# Designing a minibinder against a loop and helix of an Adf-1-like protein

How can a small protein grip a surface where oily side chains alternate with polar and charged ones? Covering nonpolar atoms is favorable, but polar groups that lose their water need new partners. Our target, the Adf-1-like transcription factor from Bactrocera, poses this problem where a loop runs into a helix.

Target sequence, possibly a single domain: MDDEKLISLVESKSELYNKSSPFYKLQSRKDALWNEIGRELNASGEMCRRRWLTLRDRYGREARKANAPSGSGTEFQRQWHLLDSMKFLKPHILPRP

Starting binder, 63 residues: SQLIEEVDYSEAEALRYAPLLEAHYAEWLRAQGADSALVIFKSEDGSSVRYLFKDGELRRVPQ

On the target, Pro22, Phe23, Lys25 and Leu26 lie in the loop, and Gln27, Ser28 and Arg29 in the helix. The binder faces them with its first strand, a loop and its first helix. All structures and effects on binding here come from a prediction model, not from measurement.

Each round mutates the baseline, meaning the best design so far. Mutations are always in the binder.

## The strand, the loop and their helix neighbors

Round 1 combines Asp8Tyr with Tyr9Ser and is predicted to be severely damaging. In the baseline, strand residue Asp8 makes a backbone hydrogen bond to target Lys25. Loop residue Tyr9 lies against target Lys25 and Leu26 and hydrogen-bonds to the backbone of Pro22. Serine is probably too short to cover that surface, but the model cannot place the variant reliably, and either mutation could be responsible.

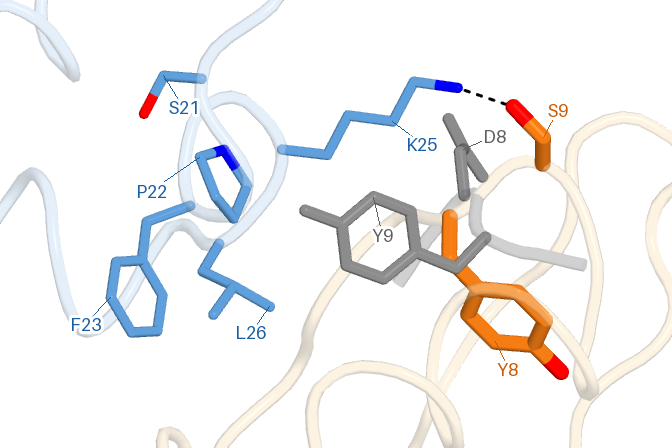
Tyr9Ser and Asp8Tyr near target Pro22, Lys25 and Leu26, with old side chains in gray, new ones in orange and target residues in blue. Here and below, any dashes link polar atoms that lie close in one sampled model; the description keeps to bonds found in a majority of the models.

Round 2, Tyr9Asn with Leu20Met, underperforms in silico. Helix residue Leu20 originally rests on target Pro22 and Phe23. Methionine keeps its nonpolar character with more flexibility, while asparagine replaces the ring at position 9 with a short polar group. Losing nonpolar cover there is a plausible cost, though no dependable binding arrangement emerges to support the idea.

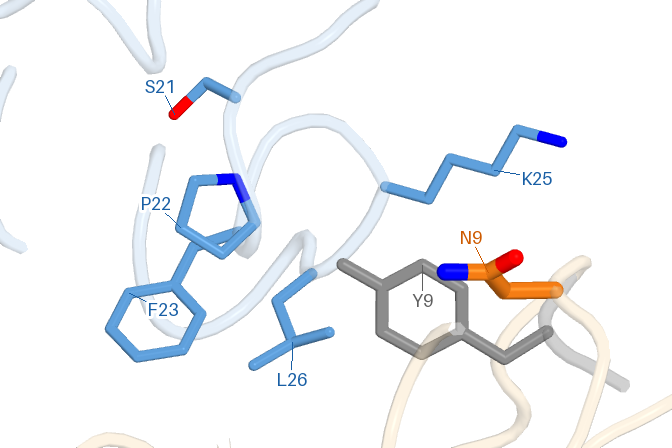
Tyr9Asn beside target Pro22, Lys25 and Leu26.

In round 3, Glu5Leu and Leu21Ile make the design much less likely to bind, by the model. Strand residue Glu5 hydrogen-bonds to the target backbone at Gln27 and Ser28, and to the Ser28 side chain. A leucine side chain cannot form such bonds. Isoleucine also moves a branch close to the helix backbone where Leu21 meets target Leu26. The variant's placement is uncertain, so both explanations remain inferences.

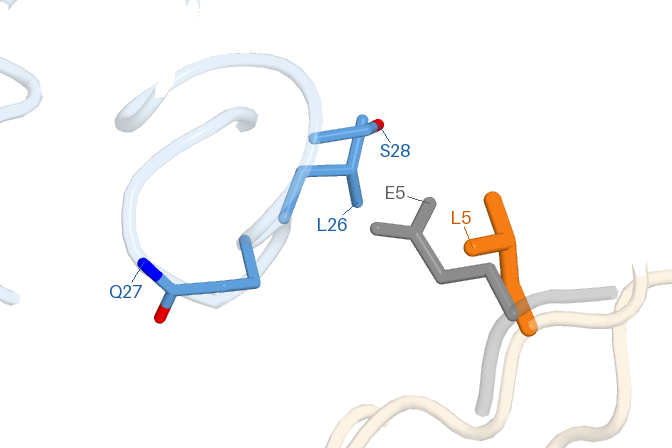
Glu5Leu near target Gln27 and Ser28, with the variant overlaid on the earlier design's pose.

## The helix face and the strand alongside

Round 4 pairs Leu20Val with Leu21Met and is predicted to be tolerated, scoring about level with the baseline, which stays. Val20 still touches target Pro22 and Phe23, and Met21 still touches Leu26. Nonpolar packing can evidently accommodate these changes of shape, but it gains no new partners from them.

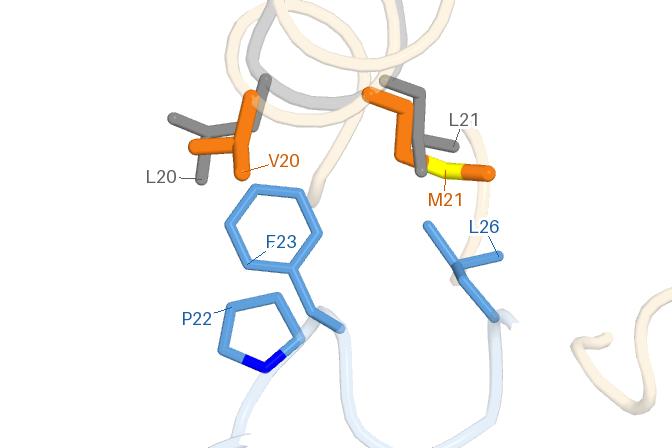
Leu20Val and Leu21Met against target Pro22, Phe23 and Leu26.

Round 5, Asp8Ser with Trp28Arg, is predicted to diminish binding sharply. The binder's Trp28 lays its broad ring against target Ser28. Arginine substitutes a flexible, charged chain that could be repelled by nearby target Arg29. Serine can in principle keep the backbone bond that Asp8 makes to Lys25, which puts more suspicion on position 28, although the model yields no trustworthy complex to inspect.

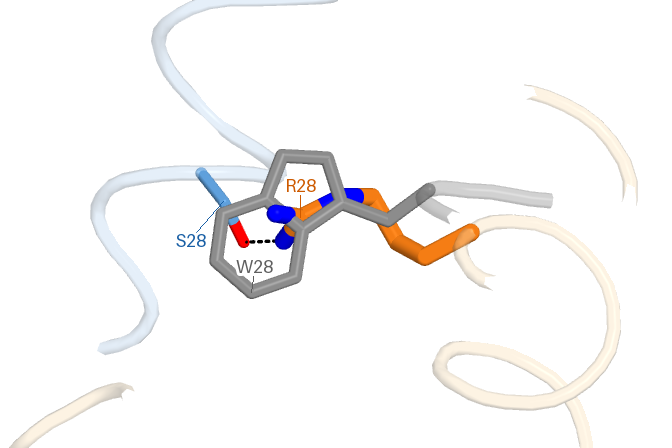
Trp28Arg beside target Ser28.

Round 6 brings Asp8Tyr together with Tyr25Trp and underperforms badly in silico. Helix residue Tyr25 only grazes target Leu26 and Ser28, and Asp8 bonds to Lys25 through its backbone. Those contacts do not explain the loss, and the variant has no reliable pose. Added bulk at either position might disturb the fit.

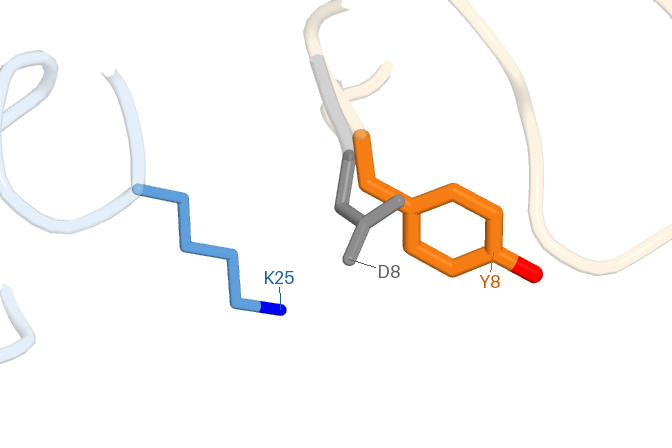
Asp8Tyr next to target Lys25.

## The helix over target Pro22, Phe23 and Leu26

Round 7, Arg16Lys with Leu21Tyr, is predicted to be advantageous, and both mutations enter the baseline. Helix position 16 has no lasting contact with the target before or after. Leu21 reached only target Leu26, whereas Tyr21 also covers Pro22 and Phe23 and hydrogen-bonds to the Pro22 backbone. Tyrosine suits such a mixed surface, offering a ring to the nonpolar side chains and a hydroxyl to the exposed carbonyl. It is the likelier source of the gain, though it is not tested alone.

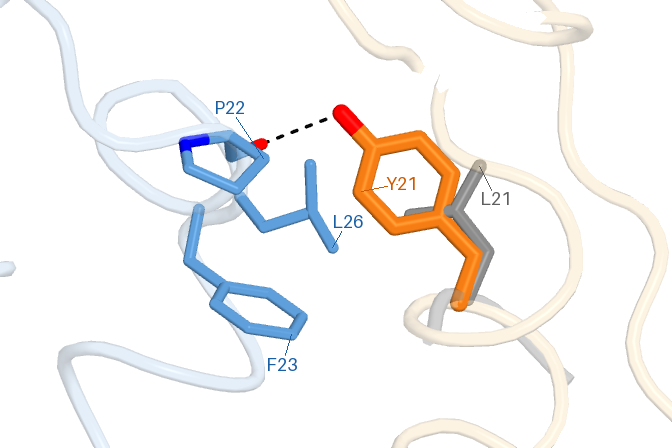
Leu21Tyr among target Pro22, Phe23 and Leu26.

With Leu20Tyr and Tyr25Asn, round 8 is far less likely to bind, by the model, which finds no convincing placement. Position 20, facing target Pro22 and Phe23, has accepted valine, but a large ring may crowd it. Asparagine meanwhile removes the aromatic surface that brushed target Leu26 and Ser28. The two effects cannot be separated.

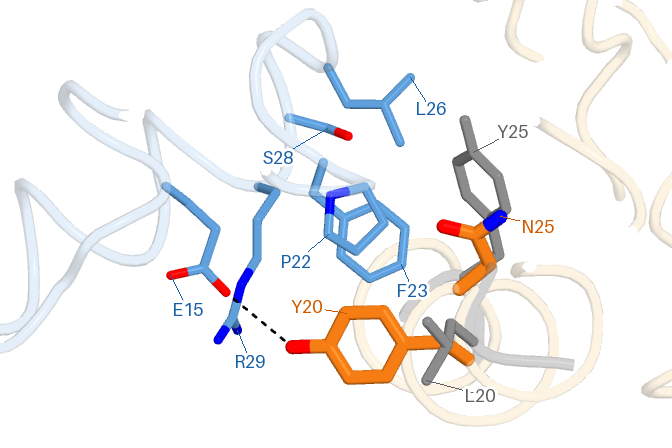
Leu20Tyr and Tyr25Asn near target Pro22, Phe23, Leu26 and Ser28.

Round 9 makes Val7Ile and Tyr21Pro, a pair predicted to be highly damaging. Strand residue Val7 fits against target Lys25 and Leu26, and isoleucine enlarges it only modestly. Proline is more drastic: it removes the ring and hydroxyl that engage target Pro22, Phe23 and Leu26, and it tends to break helices. It is the natural suspect, but the variant's pose is too uncertain to show what goes wrong.

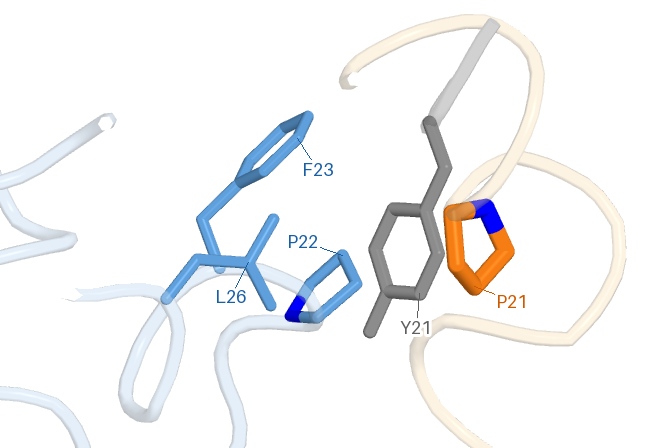
Tyr21Pro near target Pro22, Phe23 and Leu26, with the variant superimposed on the earlier design's pose.

## The binder loop and target Lys25

Round 10, Tyr9Phe with Tyr17Gln, is predicted to weaken binding greatly. In this baseline, Tyr9 hydrogen-bonds to the backbone of target Ser21 and touches Pro22, Lys25 and Leu26. Phenylalanine keeps the ring without the hydroxyl. Glutamine removes the ring that helix residue Tyr17 sets against target Pro22, and aromatic rings are good partners for proline. With no credible pose, neither loss can be singled out.

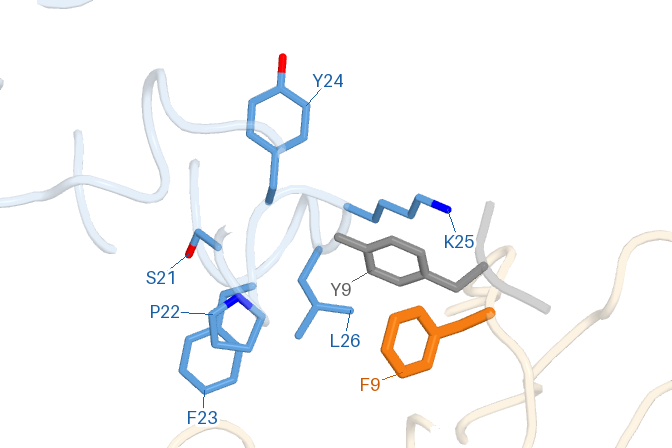
Tyr9Phe near target Ser21, Pro22, Lys25 and Leu26.

Round 11, Asp8Ser with Tyr9Met, outperforms the baseline by a wide margin in silico and replaces it. Ser8 loses the backbone bond and only skims target Lys25. Met9 gives up tyrosine's other contacts and lies against Lys25 alone. Elsewhere, the binder's helix residue Glu13 gains a salt bridge to that same lysine.

Lysine has a hydrocarbon stem and a charged tip, and flexible methionine may cover the stem while leaving the tip accessible to Glu13. The credit belongs to the pair of mutations. Note that Asp8Ser also appears in round 5, which strengthens the suspicion of Trp28Arg there, and that the Tyr9 hydrogen bond proves dispensable here.

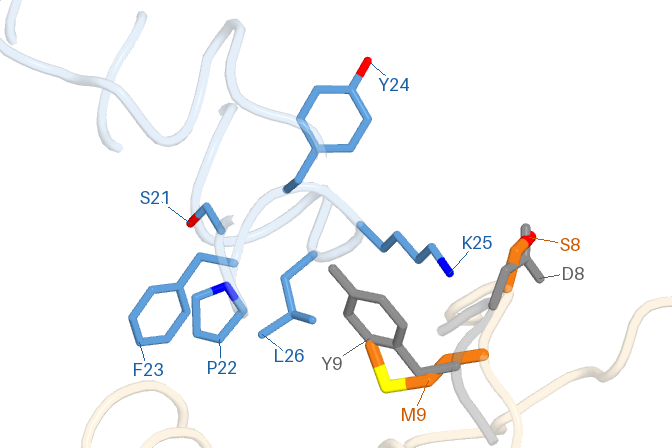
Tyr9Met and Asp8Ser beside target Lys25, with Ser21, Pro22 and Leu26 nearby.

## The span from target Pro22 to Arg29

Round 12, Tyr17Phe with His24Val, is predicted to diminish binding. Phe17 maintains the contact with target Pro22. Helix residue His24 touches target Phe23, Leu26, Ser28 and Arg29 and hydrogen-bonds to Ser28. Valine retains the other partners but loses Ser28 entirely, while the binder's Leu20 shifts from Pro22 to Phe23. This suggests that position 24 benefits from a polar ring able both to pack and to bond.

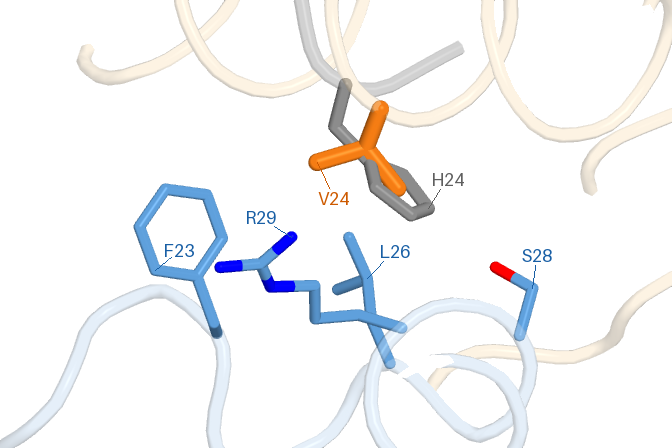
His24Val among target Phe23, Leu26, Ser28 and Arg29.

In round 13, Glu5Asp and Leu20Ser underperform markedly in silico. Aspartate keeps the hydrogen bonds to target Ser28 but, being one carbon shorter, misses the Gln27 backbone. Ser20 touches target Phe23 in place of Pro22 and offers little nonpolar surface. Reduced reach and poorer packing may both contribute.

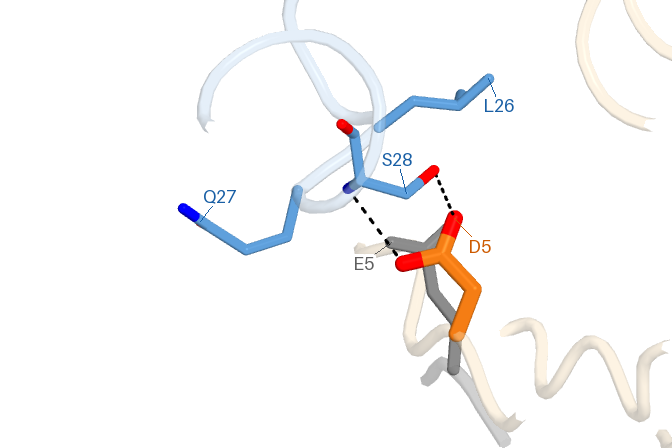
Glu5Asp beside target Gln27 and Ser28.

Round 14, Ser8Pro with Glu13Asp, is predicted to leave binding about unchanged, so the baseline stands. Pro8 packs against target Lys25 and restores a backbone hydrogen bond to it, while the shorter Asp13 loses the salt bridge. The binder's Met9 also leaves Lys25, and its His24 leaves target Phe23. Gains and losses may cancel, suggesting more than one workable way to hold this lysine.

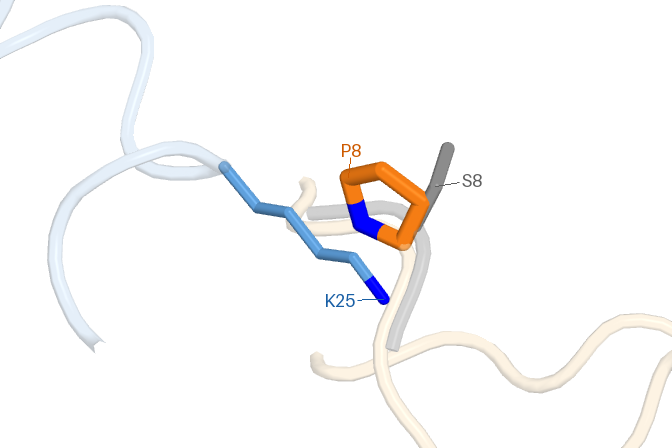
Ser8Pro next to target Lys25.

Round 15, Ala18Lys with Tyr21Leu, is less likely to bind, by the model. Helix position 18 makes no persistent target contact in either form. Leu21 again reaches only target Leu26, losing Phe23 and both the packing and the hydrogen bond at Pro22. Other contacts go too: binder Glu5 with target Gln27, Leu20 with Pro22, and Tyr25 with Leu26. Together with round 7, this suggests that Tyr21 helps seat the wider interface.

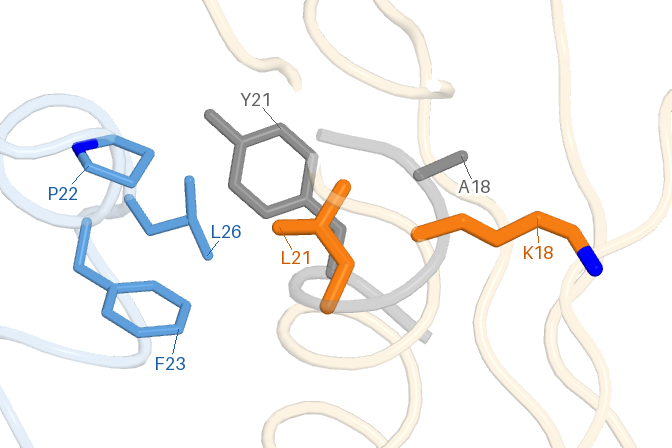
Tyr21Leu near target Pro22, Phe23 and Leu26.

Round 16, Tyr17His with His24Ile, is predicted to be strongly damaging. His17 still meets target Pro22, but Ile24 keeps only Phe23 and Arg29, losing Leu26 and Ser28. In the binder, Glu13 loses its salt bridge, Tyr25 leaves target Leu26, and Leu20 slides from Pro22 to Phe23. As in round 12, a branched nonpolar residue seems a poor substitute for His24, although position 17 changes in both rounds and may share the blame.

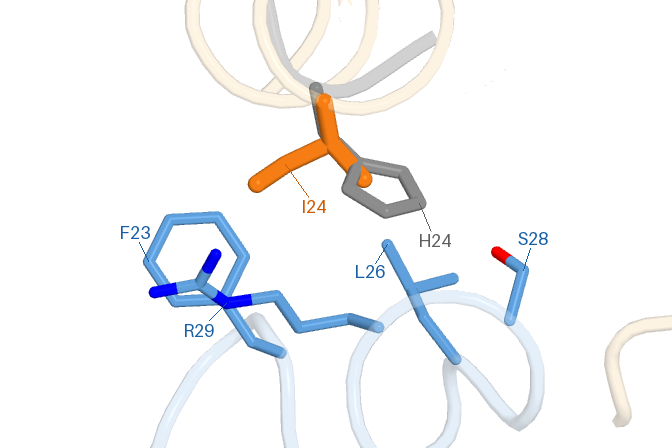
His24Ile near target Phe23, Leu26, Ser28 and Arg29.

## The interface as a whole

The best design is the one from round 11, carrying Asp8Ser, Tyr9Met, Arg16Lys and Leu21Tyr. It far outperforms the start in silico, and its interface is predicted with confidence.

Final binder: SQLIEEVSMSEAEALKYAPLYEAHYAEWLRAQGADSALVIFKSEDGSSVRYLFKDGELRRVPQ

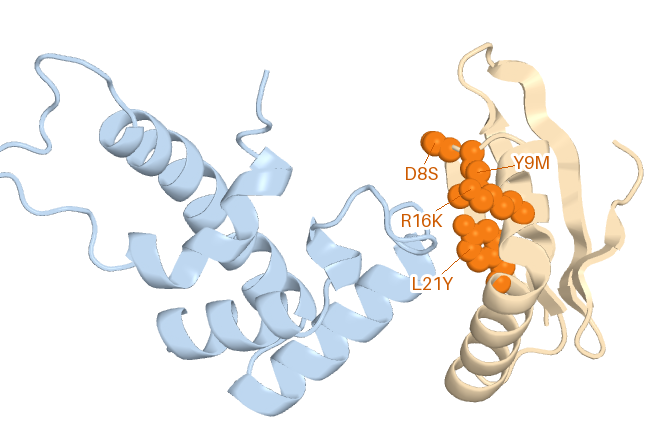
The final complex, with the target in pale blue, the binder in pale orange and side chains that differ from the start as orange spheres.

The predictions favor a binder that covers target Pro22, Phe23 and Leu26 while supplying polar partners around them. Tyr21 does both jobs at the center, supported by a ring at position 17, a moderately sized nonpolar residue at 20, and Val7 and Tyr25 against Leu26. At the target's helix, they favor Glu5 for its reach to Gln27 and Ser28, His24 for packing combined with a hydrogen bond, and Trp28 for its broad face. At target Lys25, they favor Met9 alongside Ser8, with Glu13 meeting the charge, though the Pro8 and Asp13 pair does about as well.

Since every round changes two residues, the cautions are provisional. The predictions disfavor designs with a shorter or nonpolar residue at 5, tyrosine at 8, a small polar residue at 9, serine or tyrosine at 20, proline at 21, a branched nonpolar residue at 24, or arginine at 28.